A nanobody against an AsnC/Lrp ligand-binding domain

The chemical problem at this site was to satisfy several kinds of surface at once. A helix offered nonpolar side chains with charges among them, a loop exposed backbone groups that needed hydrogen-bond partners, and a neighbouring strand began with two acids side by side. The target was the AsnC/Lrp ligand-binding domain-containing transcription regulator from a Thorarchaeota archaeon, possibly just one domain of that protein, and the binder was a nanobody of 119 residues. Every structure and binding effect described here came from computation, and none was measured.

Target sequence: MIVVKIFLTIKVEPNYTDTVLSQLRSFKEVSQTCLVDRGCYDIIAIIDVESFEDYRVFSVDTLAKLSHLEDYTSFITLGV

Starting nanobody: QVQLQESGGGLVQAGGSLRLSCAASGIPLSLARGAWYRQTPGKQRERIAIILRDGTTDYVDSVKGRFTISRDDAKNTMYLQMNSLIPEDTAVYYCNLRIFGFYRPLKFWGRGTQVTVSS

Predicted structure:
């Protein structure tokens, strides 16, 4: 079965990075997270889903619940 | 085309109330995360209230208990009820919508409405 992996870069409101990181780690779709030392992004997350539609739903519904998430950009990975 | 227009600002005495409106066109508010920001000269915009798509609300401490964000999906309008106003609430108030999507969120801003609280 092919797993769709999305590389997600996230910017967080100042002082809320640990809060958003904990929220991200609670989602089943989020397989990996790391903190970023440089100022363009605060968190990098890997999203594993079974389809692009599952990721679309995650981005529209689940990410929207993160009130301290300032911005994000997603990149589709080509799974092998 | 998404457009946001704030109204309801003006001059009010301390202790008074105002209700701001943010009329949206081009997108249903039920699809968006809504927020009110305010800005005084020389300072960055501050998000003071947020309403999520599911209706959950939150506020910064300085306005909790005094301000209420709400939305009327039938009128496609978001509101900020401001009670017990103090001179420190004097600012330009902006409505903001954020649409979450596959690649990145889209962000929309109103033009702002002035609120002036006199002592």
């Amino acid at each position: 079965m092919i797993v769709v992996k999305i590389f997600l870069t996230i910017k967080v409101e100042p002082n809320y990075t640990d809060t958003v990181l904990s929220q991200l780690r609670s989602f089943k779709e989020v397989s990996q997270t790391c903190l970023v030392d440089r100022g363009c992004y605060d968190i990098i997350a890997i999203i594993d889903v079974e389809s692009f539609e599952d990721y679309r739903v995650f981005s529209v519904d689940t990410l929207a619940k993160l009130s301290h998430l300032e911005d994000y950009t997603s990149f589709i990975t080509l799974g092998v | 085309q998404v457009q946001l227009q704030e109204s309801g600002g003006g001059l009010v005495q301390a202790g008074g109330s105002l209700r701001l409106s943010c009329a949206a066109s081009g997108i249903p508010l039920s699809l968006a995360r809504g927020a009110w920001y305010r800005q005084t000269p020389g300072k960055q915009r501050e998000r003071i209230a947020i309403i999520l798509r599911d209706g959950t609300t939150d506020y910064v401490d300085s306005v909790k208990g005094r301000f209420t964000i709400s939305r009327d999906d039938a009128k496609n309008t978001m509101y900020l009820q401001m009670n017990s106003l103090i001179p420190e609430d004097t600012a330009v108030y902006y409505c903001n919508l954020r649409i979450f999507g596959f690649y990145r969120p889209l962000k929309f801003w109103g033009r702002g409405t002035q609120v002036t609280v006199s002592s």

Residues are numbered sequentially along each chain, without an antibody numbering scheme. In the starting model, the nanobody's CDR3 lay across the target's helix and strand, while CDR1, CDR2 and a framework arginine met the helix and loops. A script chose the swaps. Each mutant was built on the best design so far, called the template, and compared with it.

1. The first mutant had isoleucine in place of Phe102 and leucine in place of Pro105, both in CDR3, and its predicted affinity was lower. The phenylalanine had lain against the target's Phe52, Tyr55, Arg56 and Ile76, whereas isoleucine reached only Tyr55 and Arg56. Leucine gave up proline's contact with the target's Asp71 but formed a backbone hydrogen bond with Tyr72. Elsewhere, the nanobody's Arg33 and Arg53 lost their bonds to the target backbone, and its Phe100 drew away from the target's Val60. The cost may have come from this wider loosening, and it could not be assigned to either swap. The starting design remained the template.

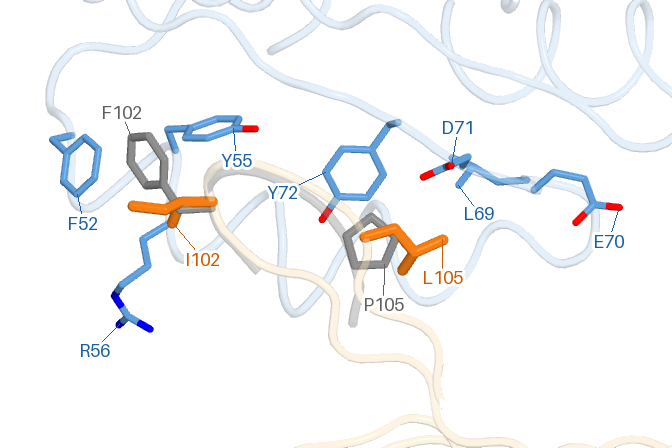
Isoleucine in place of Phe102 and leucine in place of Pro105, with old side chains gray, new ones orange and target residues, including Phe52, Tyr55, Arg56, Asp71 and Tyr72, blue. The close-ups each come from a single predicted structure, whose polar contacts are dashed; only those that persist from model to model count as bonds in the text.

2. Glutamine in place of Arg33 in CDR1, together with methionine in place of Phe102, was predicted to be advantageous. Arginine had bonded to the backbone of the target's Leu66, and glutamine reached the backbones of both Ala64 and Leu66, a job well suited to a neutral amide. Methionine, like isoleucine before it, touched Tyr55 and Arg56 without reaching Phe52 or Ile76, but its backbone gained a bond to the target's Ser59. The new hydrogen bonds may have outweighed both the reduced packing and the loss of a salt bridge between the nanobody's Arg98 and the target's Glu70. Both swaps entered the template, with their separate contributions unknown.

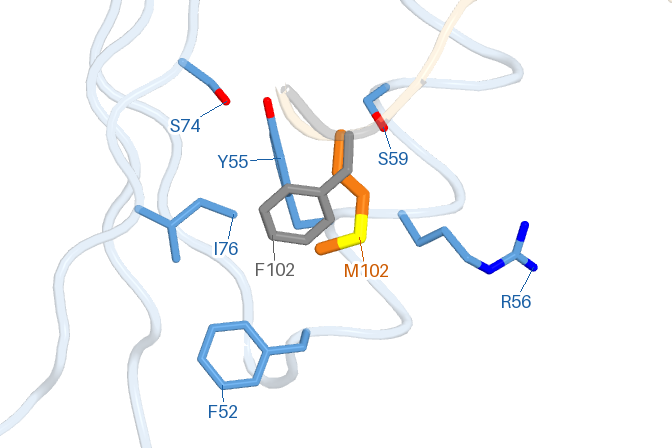
Methionine in place of Phe102, with the target's Phe52, Tyr55, Arg56, Ser59, Ser74 and Ile76.

3. With glutamine in place of Asp58 in CDR2 and histidine in place of Tyr103 in CDR3, the design was inferior by the score. Aspartate had hydrogen-bonded to the target's His68, and glutamine turned to Ser67 instead. Histidine preserved the backbone pairing with the target's Ser74 and bonded to that serine as well, but lost tyrosine's contact with Ile76. The nanobody's Leu52 also slipped off the target's Lys65. These exchanges did not reveal which swap was responsible, and neither was kept.

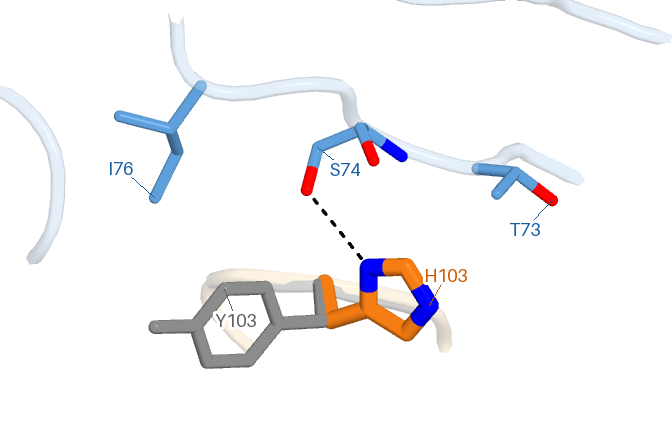
Histidine in place of Tyr103, beside the target's Thr73, Ser74 and Ile76.

4. The next mutant carried threonine in place of Gly101 and leucine in place of Pro105, and predicted affinity was higher. Position 101 kept its backbone bond to the target's Tyr72 and lost the one to Ser59. In this template proline had touched only Tyr72, while leucine lay against both Asp71 and Tyr72 and paired with the Tyr72 backbone. Proline has no amide hydrogen to donate, so replacing it can open up this kind of strand pairing, and threonine is generally comfortable in extended chain. A few contacts disappeared elsewhere, including the bond from the nanobody's Met102 to Ser59. Since Leu105 had also paired with Tyr72 in the first mutant, its value apparently depended on the accompanying changes. Both swaps were carried forward.

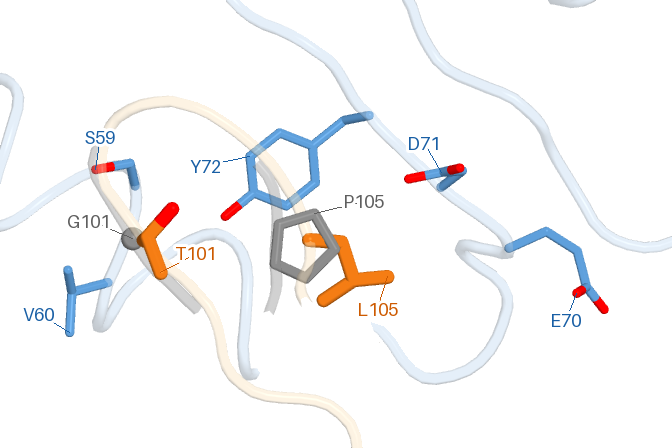
Threonine in place of Gly101 and leucine in place of Pro105, with the target's Ser59, Val60, Glu70, Asp71 and Tyr72.

5. Histidine in place of Lys107, a lone swap in CDR3, proved superior by the score. Lysine had bonded to the backbone of the target's Glu70, rested against Asp71 and formed a salt bridge with it. Histidine retained only the Glu70 bond, while the nanobody's framework residue Tyr37 gained a hydrogen bond to Glu70. Exposed salt bridges often contribute little because water competes for both charges, and perhaps the more compact histidine let the surrounding groups settle better. His107 joined the template.

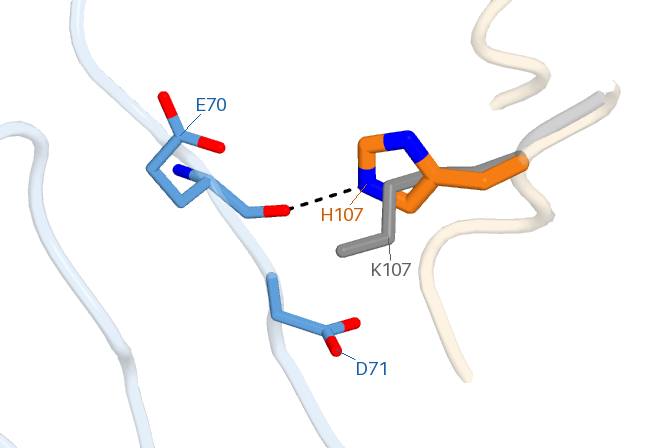
Histidine in place of Lys107, next to the target's Glu70 and Asp71.

6. Tyrosine in place of Arg104 and valine in place of Leu105, both in CDR3, were predicted to be severely damaging as a pair. Position 104 only grazed the target's strand with either side chain. Valine still lay against the target's Asp71 and Tyr72, but a backbone bond to Asp71 replaced the pairing with Tyr72, and the nanobody's Tyr37 let go of Glu70. The loop may have shifted along the strand, although removing a positive charge near two acids could also have mattered. The template stayed as it was.

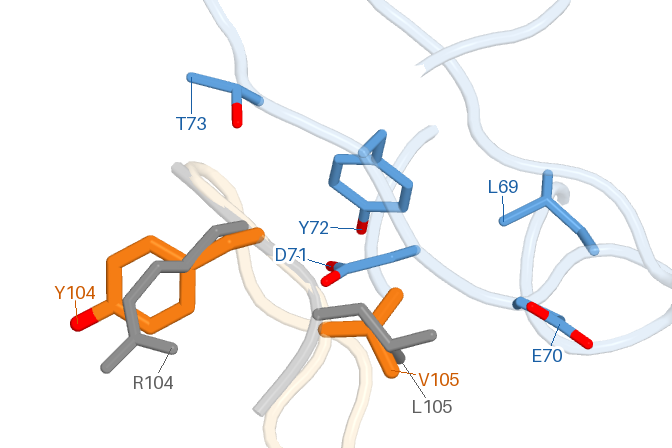
Tyrosine in place of Arg104 and valine in place of Leu105, along the target's strand at Glu70, Asp71, Tyr72 and Thr73.

7. Alanine in place of Tyr103, combined with methionine in place of Arg104, lowered predicted affinity. Alanine kept the backbone bonds to the target's Ser74 and lost the contact with Ile76. Methionine brushed the target's Tyr72 and Thr73 as lightly as arginine had, and the nanobody's His107 even gained a bond to Asp71. The contacts gave no clear explanation, though Arg104 might have helped through longer-range attraction or by shaping the loop. Both swaps were dropped.

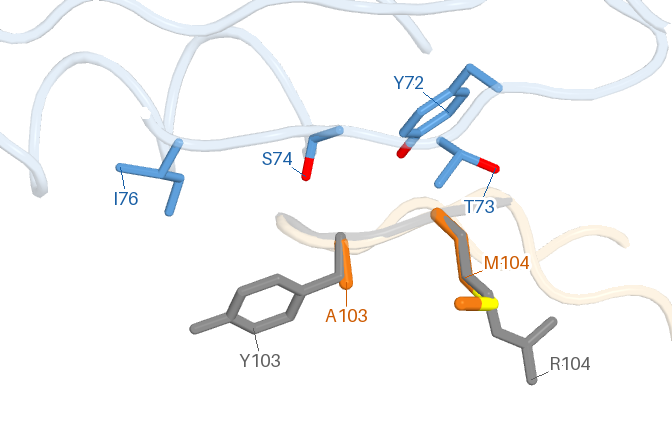
Alanine in place of Tyr103 and methionine in place of Arg104, with the target's Tyr72, Thr73, Ser74 and Ile76.

8. A mutant with valine in place of Ile50 in CDR2 and leucine in place of Phe100 in CDR3 was far inferior by the score. Its complex could not be modelled reliably, so the new contacts were unknown. In the template, Ile50 rested on the target's Ser67, and Phe100 sat among Val60, Leu63, Ala64, Leu69 and Tyr72. Both swaps removed nonpolar bulk. Underfilling that hydrophobic patch was a plausible cause, but the pair could not establish it, and the template was retained.

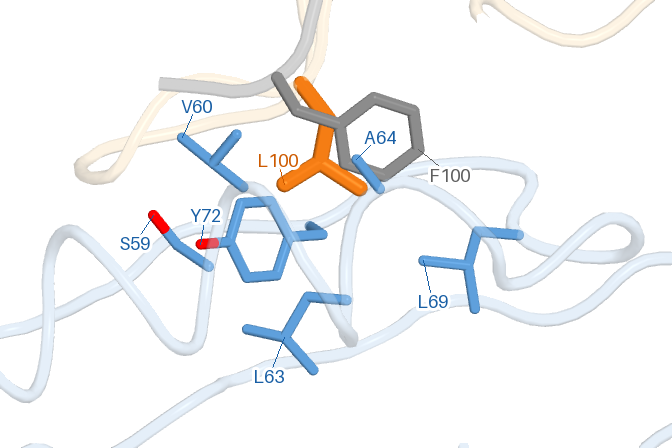
Leucine in place of Phe100, with the target's Val60, Leu63, Ala64, Leu69 and Tyr72.

9. With tyrosine in place of Phe100 as the only swap, predicted affinity was much lower. The ring still met the target's Val60, Leu63, Ala64 and Tyr72 but lost Leu69, and the nanobody's Gln33 lost its bond to the Leu66 backbone. Tyrosine differs by a single hydroxyl, which needs both room and a polar partner, and this patch probably offered neither. Together with the preceding mutant, this suggested a close fit to phenylalanine, which stayed in place.

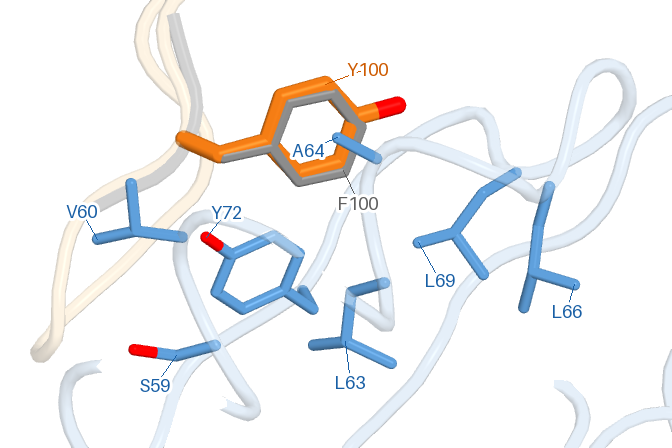
Tyrosine in place of Phe100, among the target's Val60, Leu63, Ala64, Leu66, Leu69 and Tyr72.

10. Arginine in place of Gln33, restoring the starting residue, came with isoleucine in place of Tyr103, and the combination was predicted to be highly damaging. Arginine kept glutamine's bonds to the target's Ala64 and Leu66, added one to the Leu69 backbone and leaned on Ser67. Its neighbours, however, were disturbed. The nanobody's Arg47 and Ile50 both lost Ser67, and its Arg98 lost Leu69, although Arg47 gained a salt bridge with the target's Glu70. Isoleucine held the Ser74 backbone bonds without touching Ile76. The longer arginine may have crowded the loop, making its own contacts at the expense of others. Neither swap was adopted.

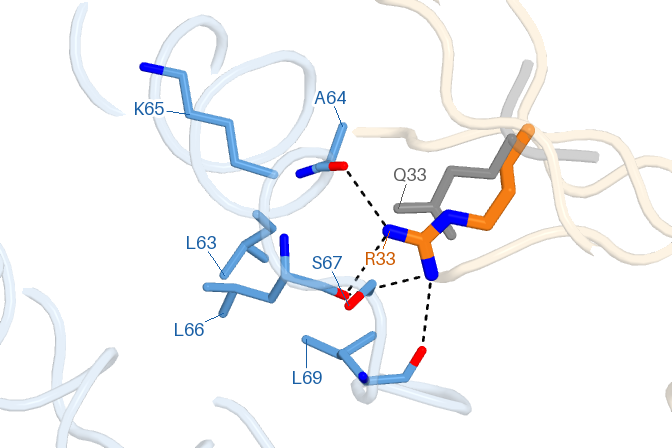
Arginine in place of Gln33, facing the target's Ala64, Lys65, Leu66, Ser67 and Leu69.

11. Tryptophan in place of Arg53, alone in CDR2, brought a steep fall in predicted affinity. Arginine had bonded to the backbone of the target's Val60 and formed a salt bridge with Asp61. Tryptophan did neither and simply lay against Ala64. The nanobody's Phe100 also lost contact with Val60, while its Met102 regained the bond to Ser59. A bulky ring was apparently a poor substitute for a long, flexible hydrogen-bond donor on this part of the helix, so Arg53 stayed.

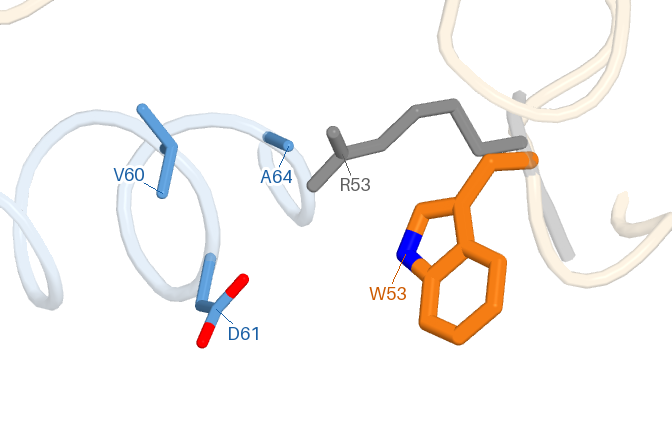
Tryptophan in place of Arg53, beside the target's Val60, Asp61 and Ala64.

12. Methionine in place of Arg98 and valine in place of Arg104 made a CDR3 mutant that was greatly inferior by the score. In this template, Arg98 bonded to the backbone of the target's Leu69 and formed a salt bridge with Glu70, whereas methionine hardly reached Leu69. Valine engaged the strand more than Arg104 had, with a backbone bond to the target's Tyr72 and packing against Thr73, but the nanobody's Tyr37 lost Glu70. Removing two positive charges beside an acidic stretch probably cost more than valine returned. The template kept both arginines.

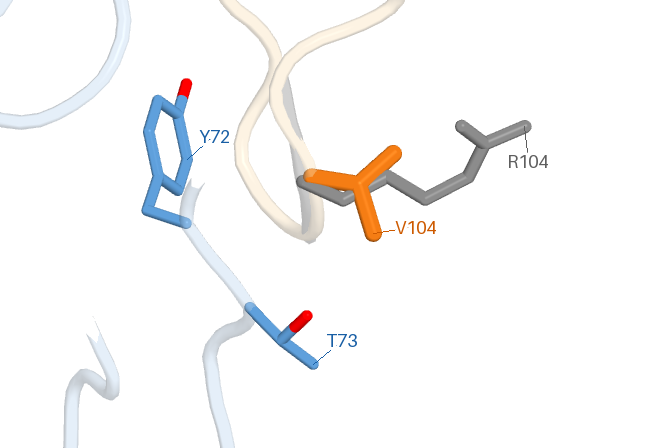
Valine in place of Arg104, with the target's Tyr72 and Thr73.

13. Glutamate in place of Tyr103, on its own, was predicted to be tolerated, with essentially no change. The backbone bonds to the target's Ser74 persisted and the contact with Ile76 disappeared. This position therefore seemed to work mainly through its main chain. By inference, losing Ile76 was unlikely to explain the earlier setbacks involving position 103, which cast more suspicion on the partner swaps. With no gain to carry forward, the template kept tyrosine.

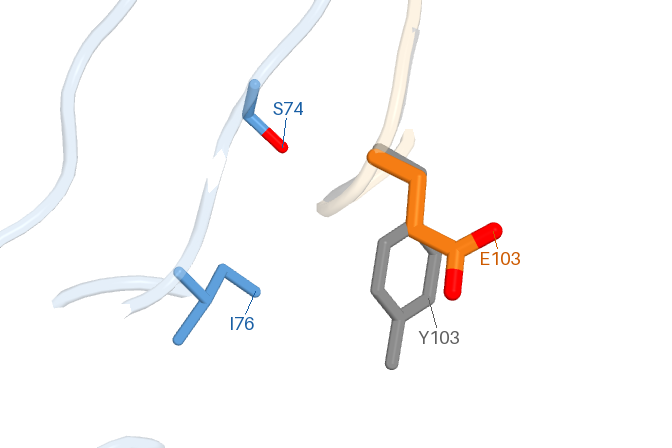
Glutamate in place of Tyr103, near the target's Ser74 and Ile76.

14. Leucine in place of Ile50 and lysine in place of Arg53 left predicted affinity about level. Leucine rested on the target's Ser67 just as isoleucine had. Lysine kept the bond to the Val60 backbone but made no salt bridge with Asp61. The nanobody's Leu52 moved from the target's Ser67 to Lys65, and its Tyr37 lost Glu70. Neither the Asp61 bridge nor the Tyr37 bond thus appeared indispensable, at least in this combination. The template did not change.

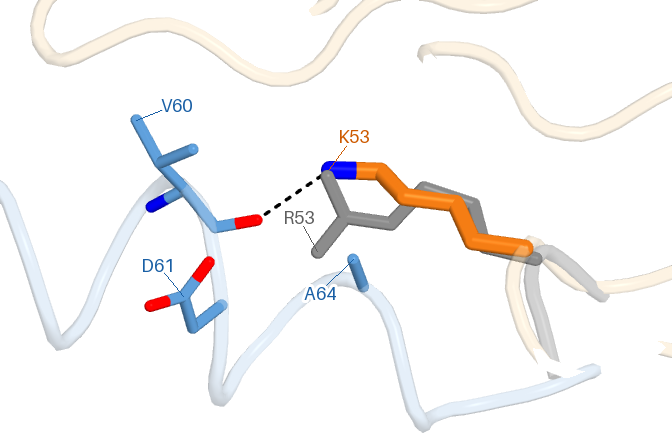
Lysine in place of Arg53, with the target's Val60, Asp61 and Ala64.

15. Threonine in place of Arg53, paired with glutamate in place of Tyr103, was predicted to be damaging. Glutamate behaved as before, holding the target's Ser74 through the backbone and leaving Ile76 untouched. Threonine made no lasting contact with the target, and the nanobody's Phe100 again lost Val60. Because the glutamate alone had been neutral, threonine was the likely cause, presumably being too short to reach the Val60 backbone as arginine and lysine did. The mutant was set aside.

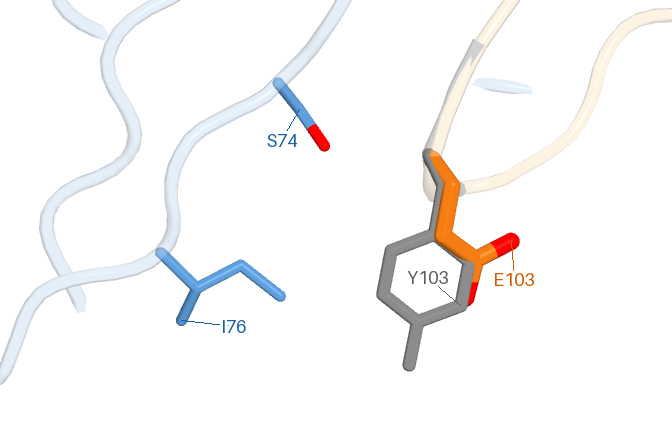
Glutamate in place of Tyr103, shown with the target's Ser74 and Ile76.

16. For histidine in place of Tyr103 with arginine in place of Leu105, predicted affinity was far lower. No trustworthy binding arrangement emerged, so only the old contacts could guide an explanation. Tyr103 had paired with the target's Ser74, and Leu105 had paired with Tyr72 while lying against it and Asp71. Histidine at 103 had preserved the Ser74 pairing in an earlier mutant, which made arginine the stronger suspect. Despite the nearby acids, position 105 may have needed a nonpolar side chain. Both swaps were discarded.

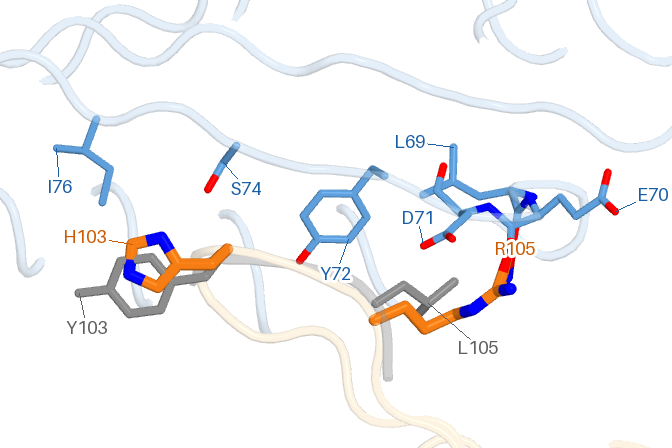
Histidine in place of Tyr103 and arginine in place of Leu105, with the target's Glu70, Asp71, Tyr72, Ser74 and Ile76.

17. Lysine in place of Arg53, together with methionine in place of Arg104, was inferior by the score. Here lysine kept both the bond to the target's Val60 and the bridge to Asp61, and also touched Ala64. Methionine, like Arg104, only skimmed the strand. The nanobody's His107 gained a bond to the target's Asp71, while its Tyr37 lost Glu70. These contacts did not account for the decline. Every mutant lacking Arg104 had fared worse, which hinted at an indirect role for it, although it was never swapped alone. The template was retained.

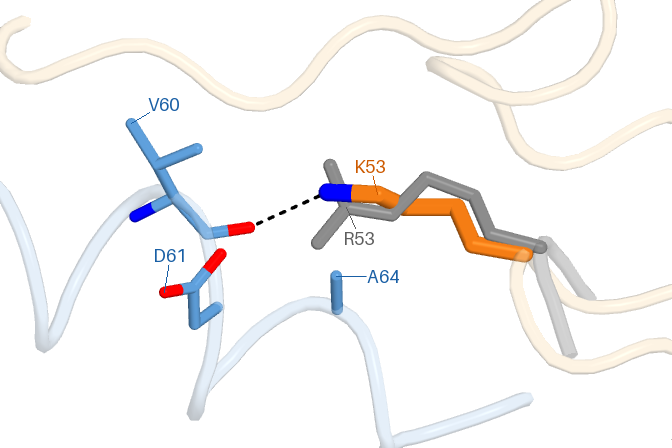
Lysine in place of Arg53, alongside the target's Val60, Asp61 and Ala64.

The best design overall was the fifth mutant, which differed from the start by Gln33, Thr101, Met102, Leu105 and His107. It was far superior to the starting nanobody by the score, and its interface was predicted with confidence.

Final nanobody: QVQLQESGGGLVQAGGSLRLSCAASGIPLSLAQGAWYRQTPGKQRERIAIILRDGTTDYVDSVKGRFTISRDDAKNTMYLQMNSLIPEDTAVYYCNLRIFTMYRLLHFWGRGTQVTVSS

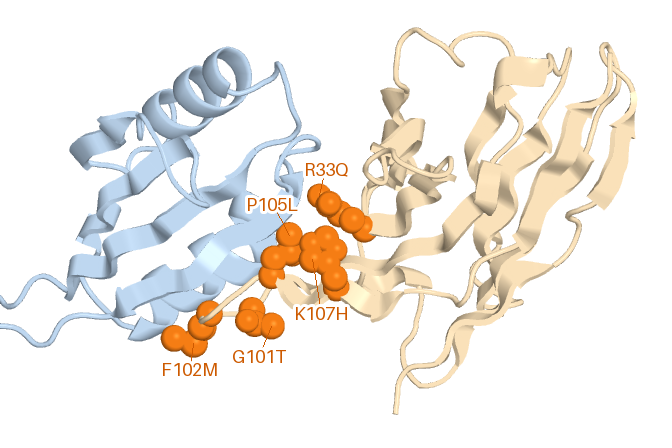
The whole final complex, with the target pale blue, the nanobody pale orange and the side chains that differ from the start as orange spheres.

Taken together, the predictions favored a binder anchored by phenylalanine at position 100, in the patch formed by the target's Val60, Leu63, Ala64, Leu69 and Tyr72. They favored a long, positive donor at nanobody position 53 to reach the target's Val60 backbone, and arginine at 98 facing Leu69 and Glu70. In the preferred combinations, the nanobody's Gln33 bonded to the target's Ala64 and Leu66, its Ile50 or Leu50 rested on Ser67, and its Met102 lay against Tyr55 and Arg56.

Along the target's strand, the predictions favored backbone bonding from the nanobody's Thr101 and Leu105 to Tyr72, and from position 103 to Ser74, where tyrosine and glutamate served about equally. Histidine was preferred to lysine at nanobody position 107, and Arg104 looked worth keeping. They argued against a hydroxyl on the ring at 100 and against tryptophan or threonine at 53. Less firmly, because these swaps came in pairs, they also disfavored leucine at 100, valine or arginine at 105, a return to arginine at 33, and removing the CDR3 arginines near the target's two acids.